Editing a nanobody against a tetratricopeptide repeat protein

The target is a tetratricopeptide repeat protein from Rhodobacterales: MLRTLVRATAVFLVMALPAAAQDTGVDEEMQQIATAVEGLHEKAEAGNAKAAFYLSSLYHVGMFVSPDRQKAIDYLQAASDGGDPDGQYYLGLHHINGVDMERDVEAGTELIRAAAEAGHHAAKIAVEQHLDK

The starting nanobody, numbered sequentially along its chain, is: QVQLVESGGGSVQPGESLRLSCQASGRIFRFFYMAWYRQAPGKQRELVARISLFGNTEYGDSAWGRFTISRDNTRNTVYLQMTSLNVEDTAVYYCNGEDLGGGGGGGGDDYWGRGTQVTVSS

Folding the sequences together gives this model.
Amino acid sequence: MLRTLVRATAVFLVMALPAAAQDTGVDEEMQQIATAVEGLHEKAEAGNAKAAFYLSSLYHVGMFVSPDRQKAIDYLQAASDGGDPDGQYYLGLHHINGVDMERDVEAGTELIRAAAEAGHHAAKIAVEQHLDK
Amino acid sequence: QVQLVESGGGSVQPGESLRLSCQASGRIFRFFYMAWYRQAPGKQRELVARISLFGNTEYGDSAWGRFTISRDNTRNTVYLQMTSLNVEDTAVYYCNGEDLGGGGGGGGDDYWGRGTQVTVSS
Repeated sequence: MLRTLVRATAVFLVMALPAAAQDTGVDEEMQQIATAVEGLHEKAEAGNAKAAFYLSSLYHVGMFVSPDRQKAIDYLQAASDGGDPDGQYYLGLHHINGVDMERDVEAGTELIRAAAEAGHHAAKIAVEQHLDK
Repeated sequence: QVQLVESGGGSVQPGESLRLSCQASGRIFRFFYMAWYRQAPGKQRELVARISLFGNTEYGDSAWGRFTISRDNTRNTVYLQMTSLNVEDTAVYYCNGEDLGGGGGGGGDDYWGRGTQVTVSS
């Protein structure tokens, strides 16, 4: 089961080699993306909360990196801890809905309020319509 | 080296519209957190609009309801559509980008265009 998925990944890698040999413009863009992803990791590890939130999203959907649920959650936590309003909002939703973690409505509500206080637009709407009736 | 080049500025009459463009070159644009700022003579530079990597937008008080920021990652361009312009909108408009993929934790990843003049007068 898991080995079938690993083989599908290997097939993807093989198909990428011919494309790289055919187009130097595509090669340059892929190199720039790889460098940018490395830079994004460096910024997040240095405490940049915006970068941490962006990495959380990349690992969640598998864009430019292999999807990794645990890394997505870890970077989302780092983004929220660093005060990124998007990070606080989405981590709050994870807590409220029990997505990839034990459901905790109180913890999630506190995070959404923090995001709203930081100016997050969707969080302000959520507070006005659902939390502070 | 990253360059941000604004265009679309000019002189218009009150009530008219303008669309500003900012083209980024050098690095992968989709990793940029983009913004428009403006500075009128004798005033401090102020935020007009900001757009995240995922398209989430924020607006300064002066722009709310009249201006729209957008981005086209395939053309490495951010836009500012300005409507219902008035004389108070006269300013130099600056494109700003923060390169989140630039690496390191320090400065040098924050880029500014040279600005484009918008003049609203009758």

All the structures and binding effects here are computed predictions, not measurements.

Round 1. Two edits go into the starting nanobody, our first template: Leu53 to Ile in CDR2 and Glu98 to Asp in CDR3. Leu53 rests against the target's Tyr54, and Glu98 forms a salt bridge with the target's Lys50. The pair is predicted to weaken binding, so the template stays. The variant has no reliable pose. Both swaps look conservative, but Ile branches closer to the backbone and Asp is one carbon shorter, so either could spoil a close fit.

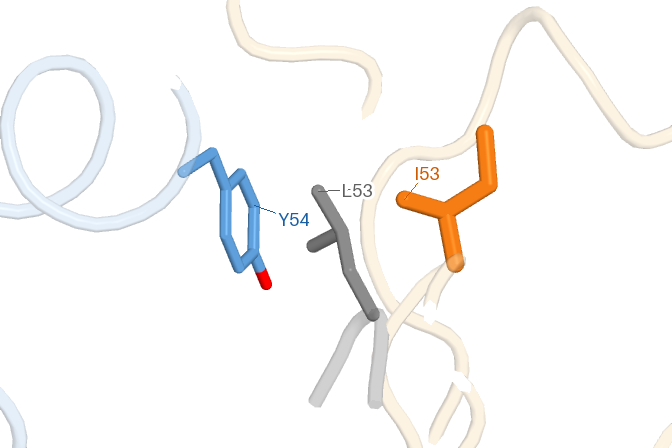
Leu53 to Ile beside the target's Tyr54, with the old side chain in gray, the new one in orange and target residues in blue. Dashes in these pictures mark polar contacts in a single prediction; the discussion ignores those that don't recur across predictions.

Round 2. The edit is Tyr33 to His in CDR1, where the tyrosine lies against the target's Lys50. Predicted affinity falls relative to the template, and the edit is dropped. No convincing complex emerges. Since this edit comes alone, it shows that position 33 matters: the smaller, more polar His ring probably makes a poorer surface for lysine's long side chain.

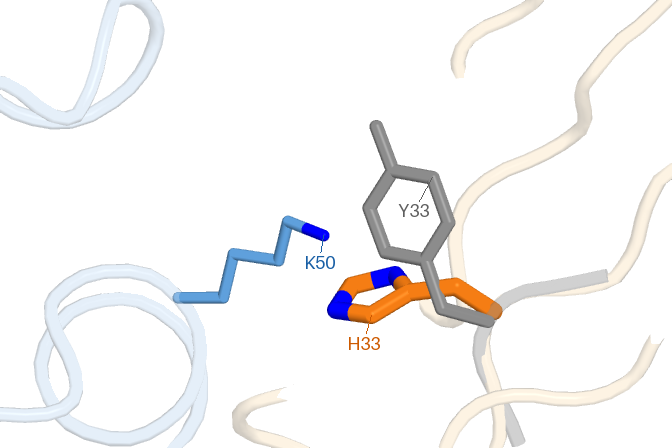
Tyr33 to His, overlaid on the template's pose, with the target's Lys50.

Round 3. Next come Leu53 to Gln and Glu98 to Tyr, replacing the binder's contact with the target's Tyr54 and its salt bridge to Lys50. The computed verdict is unfavorable, and neither edit is kept. The variant's placement is too uncertain to read contacts from. Tyr cannot supply the negative charge that paired with Lys50, which is a plausible cost, though Gln53 may contribute too.

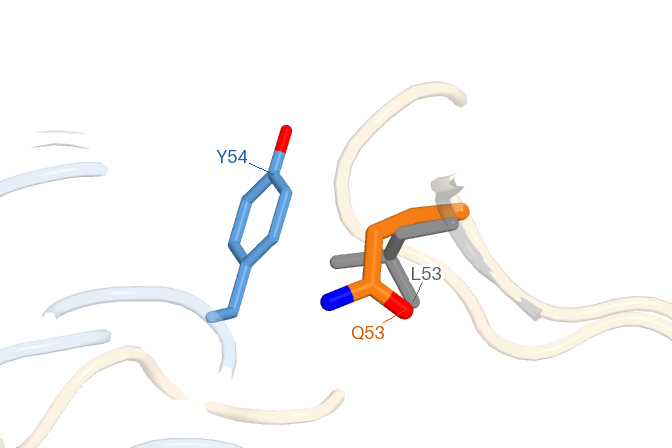
Leu53 to Gln, overlaid on the template's pose, with the target's Tyr54.

Round 4. This round makes Ile28 to Arg in CDR1 and Leu100 to Ala in CDR3. Ile28 touches the target's Gln32 and Ile33, while Leu100 leans on its Lys50. The predicted effect on binding is negative, and the template stands. There is no dependable pose to inspect. Ala removes most of a hydrophobic side chain and Arg brings bulk and charge to another site, but their effects cannot be separated.

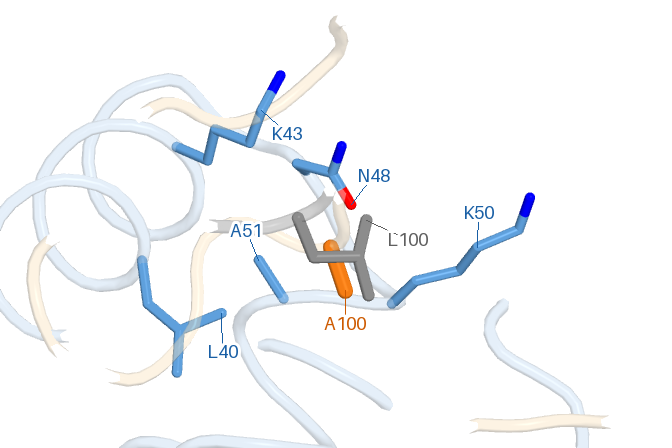
Leu100 to Ala, overlaid on the template's pose, among the target's Leu40, Lys43, Asn48, Lys50 and Ala51.

Round 5. Both edits fall in CDR1: Ile28 to Tyr, at the contact with the target's Gln32 and Ile33, and Tyr33 to Arg, at the contact with its Lys50. Modelling suggests weaker binding, so both are discarded. The variant does not settle into a credible pose. Arg33 would put a positive charge beside a lysine and remove the ring that seemed useful in round 2, although Tyr28 could share the blame.

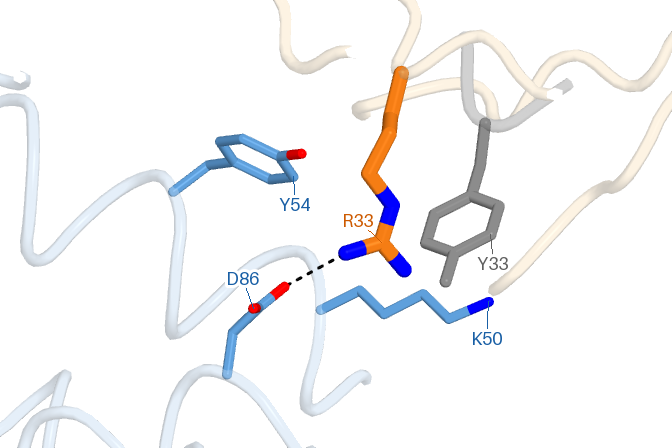
Tyr33 to Arg with the target's Lys50, Tyr54 and Asp86.

Round 6. The edit is Arg30 to Met in CDR1. The arginine makes a salt bridge with the target's Glu29 and touches Phe64 on a target loop. Predicted affinity rises, and this variant becomes the template. Met30 keeps the Phe64 contact and gives up the salt bridge. A flexible, nonpolar side chain likely suits this aromatic neighbor better, and a salt bridge exposed to water is often worth little.

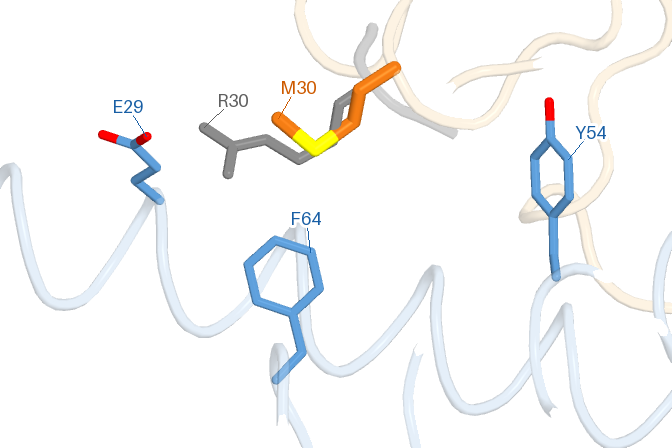
Arg30 to Met with the target's Glu29, Tyr54 and Phe64.

Round 7. CDR2 receives Leu53 to Asp and Thr57 to Pro. In the template, Leu53 contacts the target's Tyr54 through both its side chain and a backbone hydrogen bond, while Thr57 only grazes the target's His120 and His121. The computed call is unfavorable, and we keep the template. No trustworthy pose results. Asp would place a charge against an aromatic ring, while Pro restricts the backbone and removes its amide hydrogen, so either could be responsible.

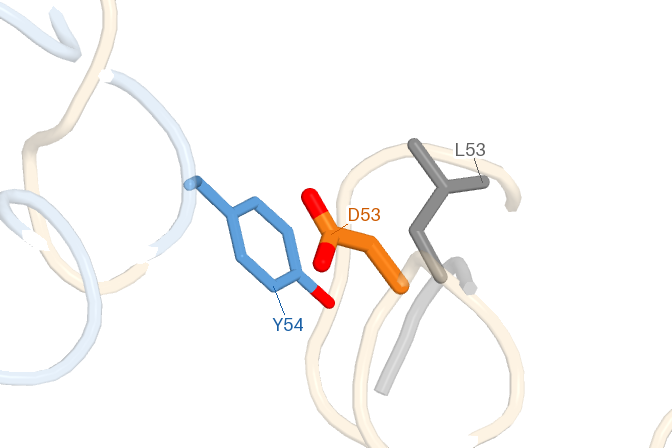
Leu53 to Asp, overlaid on the template's pose, with the target's Tyr54.

Round 8. The edits are Ile28 to Asn in CDR1 and Gly106 to Arg in CDR3. By now Ile28 has no consistent contact with the target, and Gly106 just brushes its Lys43. The predicted effect is positive, and both edits enter the template. Arg106 lies along the target's Ala46, Gly47 and Asn48, hydrogen bonding to the backbone of Gly47 and, through its own backbone, to Asn48. Asn28 sits lightly against the target's Gln32, Ile33 and Ala36, and the binder's Arg27 now reaches Gln32. The new hold on the Gly47 loop is an appealing explanation, but neither edit is tested alone.

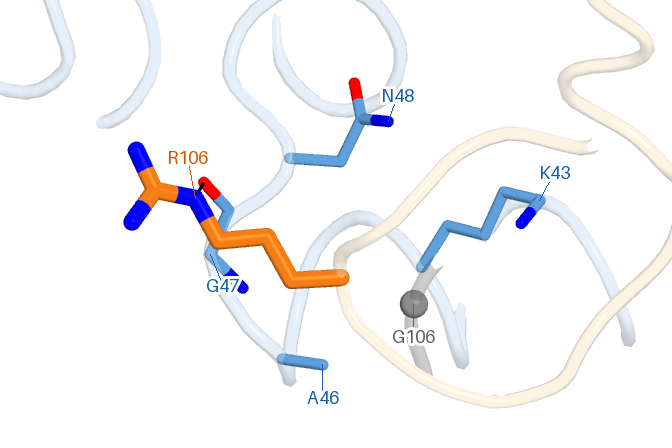
Gly106 to Arg with the target's Lys43, Ala46, Gly47 and Asn48.

Round 9. The edit is Phe54 to Asp in CDR2, where the phenylalanine sits against the target's Tyr54 and Ser57. Binding is predicted to stay about the same, so the template keeps Phe. Asp54 makes only faint contact with the target's Phe53 and Ser57, and the binder's Glu98 loses its salt bridge to Lys50. The contacts do not explain why these losses cost so little, but neither the ring nor that bridge appears indispensable here.

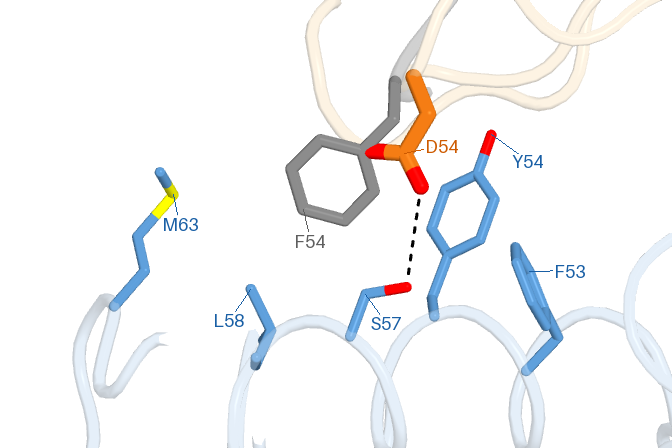
Phe54 to Asp with the target's Phe53, Tyr54, Ser57, Leu58 and Met63.

Round 10. This round pairs Leu53 to Ser with Glu58 to Leu, both in CDR2. Leu53 touches the target's Tyr54, and Glu58 touches its Gly119. Predicted affinity goes up, and both edits are carried forward. Ser53 still meets Tyr54, while Leu58 spreads across the target's Pro85, Ala118, Gly119 and His120. That largely nonpolar patch plausibly prefers leucine to a charged glutamate, though the credit belongs to the pair. Position 53 evidently does not need a large hydrophobic side chain.

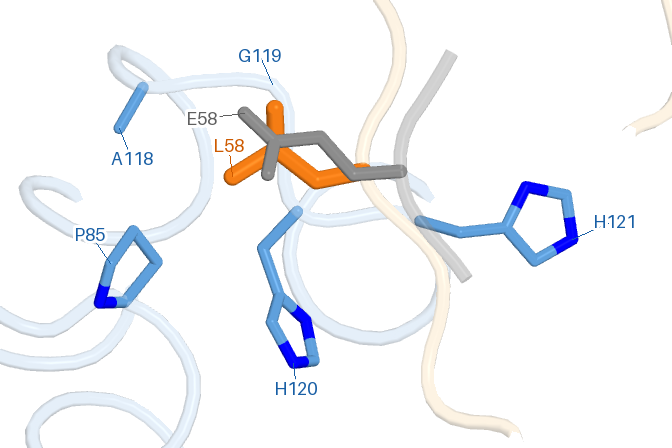
Glu58 to Leu with the target's Pro85, Ala118, Gly119, His120 and His121.

Round 11. The edits are Phe31 to Trp in CDR1 and Leu100 to Ala in CDR3. Phe31 nestles among the target's Ala36, Val37, Leu40, Tyr54 and Phe64, and Leu100 rests on its Lys50. The computed verdict is strongly unfavorable, and the template is unchanged. The nanobody moves to a different pose, with Trp31 against the target's Thr9 and Ala100 making no lasting contact. Trp may be too large for the hydrophobic pocket, Ala may be too small to cover Lys50, or both.

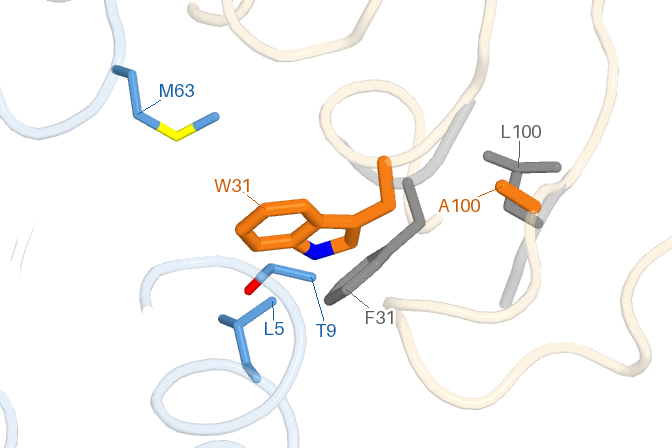
Phe31 to Trp and Leu100 to Ala, with the template overlaid on the variant and the target's Leu5, Thr9 and Met63 drawn.

Round 12. Here Phe31 to Tyr comes with Gly103 to Lys. Phe31 fills the pocket just described, and Gly103 in CDR3 makes a backbone hydrogen bond to the target's Lys43. The predicted effect is a large loss of binding, and both edits are dropped. No reliable pose is found. Tyr would push a hydroxyl into nonpolar surroundings, while Lys would stiffen a glycine-rich loop and bring like charges together. Either could account for the result.

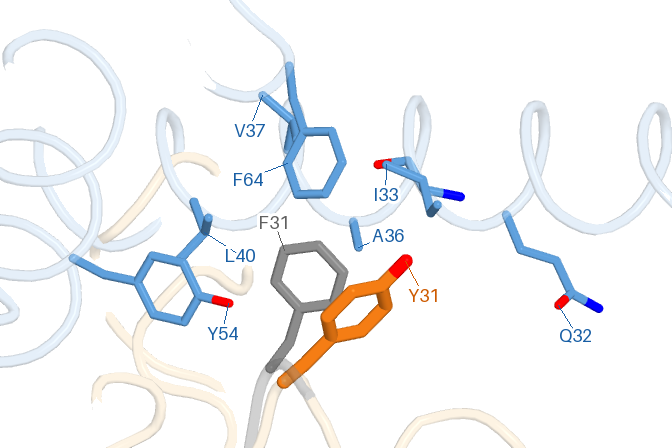
Phe31 to Tyr, overlaid on the template's pose, among target residues including Ala36, Val37, Leu40, Tyr54 and Phe64.

Round 13. The edits are Leu58 to Gly and Arg106 to Leu. Leu58 covers the target's patch around Pro85 and Gly119, and Arg106 holds its Ala46, Gly47 and Asn48. Binding is predicted to weaken sharply, so the template stays. The variant lacks a convincing pose. Gly has no side chain to cover the patch, and a Leu side chain cannot hydrogen bond to Gly47. This fits the idea that at least one of these contacts drove an earlier gain.

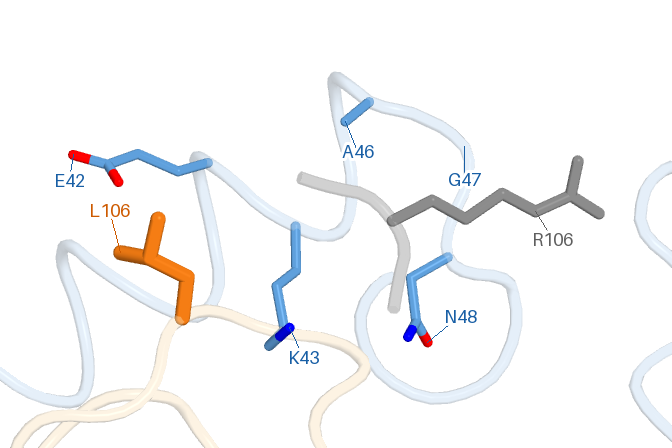
Arg106 to Leu, overlaid on the template's pose, with the target's Glu42, Lys43, Ala46, Gly47 and Asn48.

Round 14. The single edit is Leu100 to Glu, at the CDR3 position that lies against the target's Lys50. Predicted affinity falls steeply, and Leu is retained. The nanobody adopts another pose, in which Glu100 has no stable partner on the target. An acid beside a lysine sounds attractive, but this position probably needs nonpolar bulk against the lysine's hydrocarbon stem. That reading also fits the losses in both rounds with Ala100.

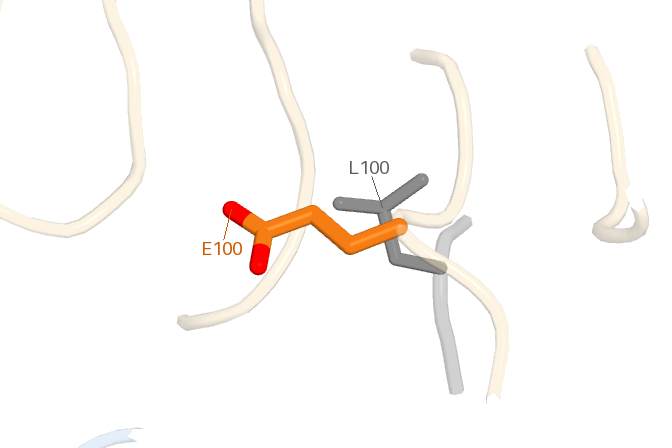
Leu100 to Glu, with the template overlaid on the variant.

Round 15. The edit is Arg27 to Thr in CDR1, where the arginine only skims the target's Gln32. The computed call is roughly neutral, and the template keeps Arg. Thr27 makes no regular contact with the target, and the binder's Arg106 loses its hydrogen bond to the Gly47 backbone. Position 27 seems peripheral, and that one hydrogen bond is unlikely to be all that Arg106 offers.

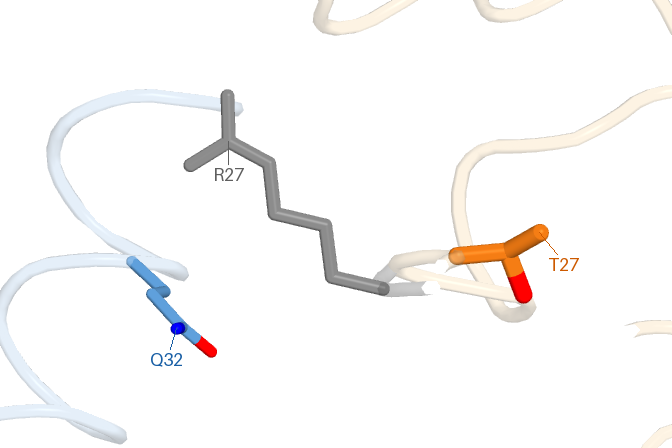
Arg27 to Thr with the target's Gln32.

Round 16. This round combines Phe54 to Tyr in CDR2 with Gly104 to Val in CDR3. Phe54 contacts the target's Tyr54 and Ser57, and the backbone of Gly104 hydrogen bonds to its Glu42. The predicted effect is strongly negative, and neither edit survives. The pose is too uncertain to interpret. Because position 54 tolerated Asp, suspicion falls on Val, which cannot adopt many of glycine's backbone shapes. Still, Tyr is larger than Phe and could clash where Asp did not.

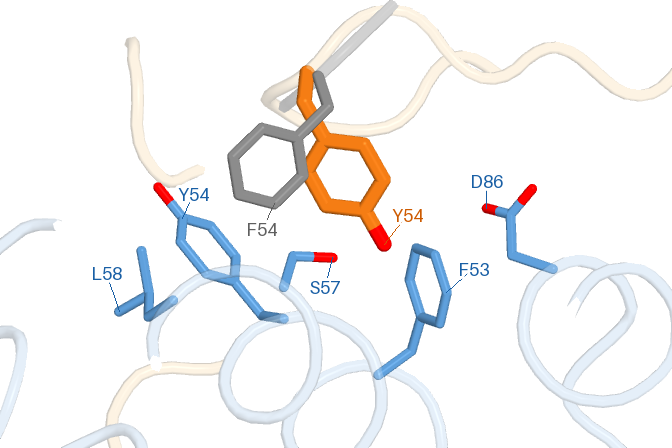
Phe54 to Tyr, overlaid on the template's pose, with the target's Phe53, Tyr54, Ser57, Leu58 and Asp86.

Round 17. The edits are Ser52 to Asn and Asn56 to Ser, both in CDR2. Ser52 hardly reaches the target's Asp86, while Asn56 rests against Asp86 and hydrogen bonds to the target's Tyr90. Binding is predicted to strengthen greatly, and the variant becomes the template. Both new side chains hydrogen bond to Asp86, and Ser56 also bonds to the target's His120, with the Tyr90 bond gone. Lengthening one side chain while shortening the other seems to let both satisfy the same carboxylate, though their separate contributions are unknown.

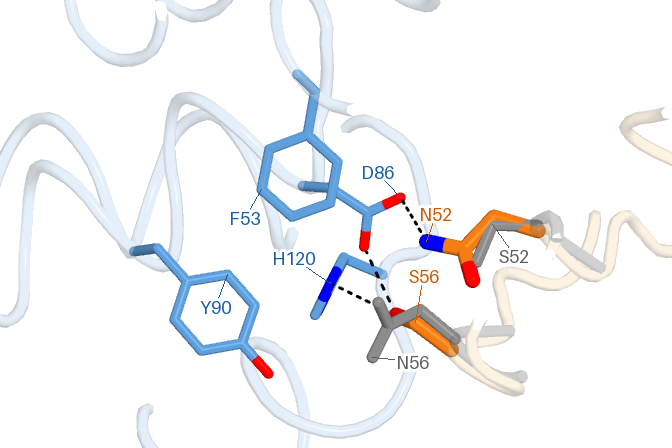
Ser52 to Asn and Asn56 to Ser with the target's Phe53, Asp86, Tyr90 and His120.

The best design overall is the round 17 variant, which has a confidently modelled interface and is predicted to bind far better than the start. It carries Ile28 to Asn, Arg30 to Met, Ser52 to Asn, Leu53 to Ser, Asn56 to Ser, Glu58 to Leu and Gly106 to Arg.

Its sequence is: QVQLVESGGGSVQPGESLRLSCQASGRNFMFFYMAWYRQAPGKQRELVARINSFGSTLYGDSAWGRFTISRDNTRNTVYLQMTSLNVEDTAVYYCNGEDLGGGGGRGGDDYWGRGTQVTVSS

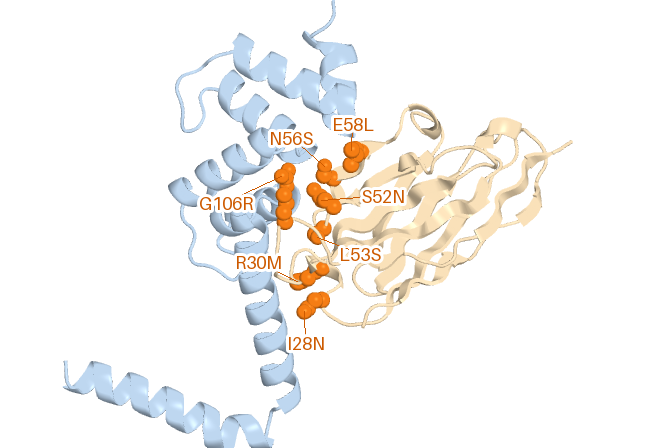
The whole final complex, with the target in pale blue, the binder in pale orange and side chains that differ from the start as orange spheres.

So what does this target want? The predictions favor nonpolar side chains at several sites. The binder's Phe31 fills the pocket formed by the target's Ala36, Val37, Leu40, Tyr54 and Phe64, with Met30 alongside on Phe64. The binder's Tyr33 and Leu100 flank the target's Lys50, and its Leu58 covers the patch around Pro85 and Gly119. Single edits support the choices at 30, 33 and 100, while the evidence for 31 and 58 comes from pairs.

Around these sites, the predictions favor well-placed hydrogen bonds. The binder's Asn52 and Ser56 converge on the target's Asp86, which also pairs with the binder's Arg50. In CDR3, Arg106 follows the target's Gly47 loop, and glycines 103, 104 and 107 offer their backbones to the target's Glu42 and Lys43. Binder positions 27 and 54 look more forgiving, and a small Ser serves at 53.

The predictions argue against putting an acid at binder position 100 or His at 33. With less certainty, they also discourage enlarging Phe31, shrinking Leu58 or Leu100, and adding side chains at Gly103 or Gly104. A nearby opposite charge is not enough reason to choose a charged residue: at both 30 and 100, the nonpolar option has the better predicted binding.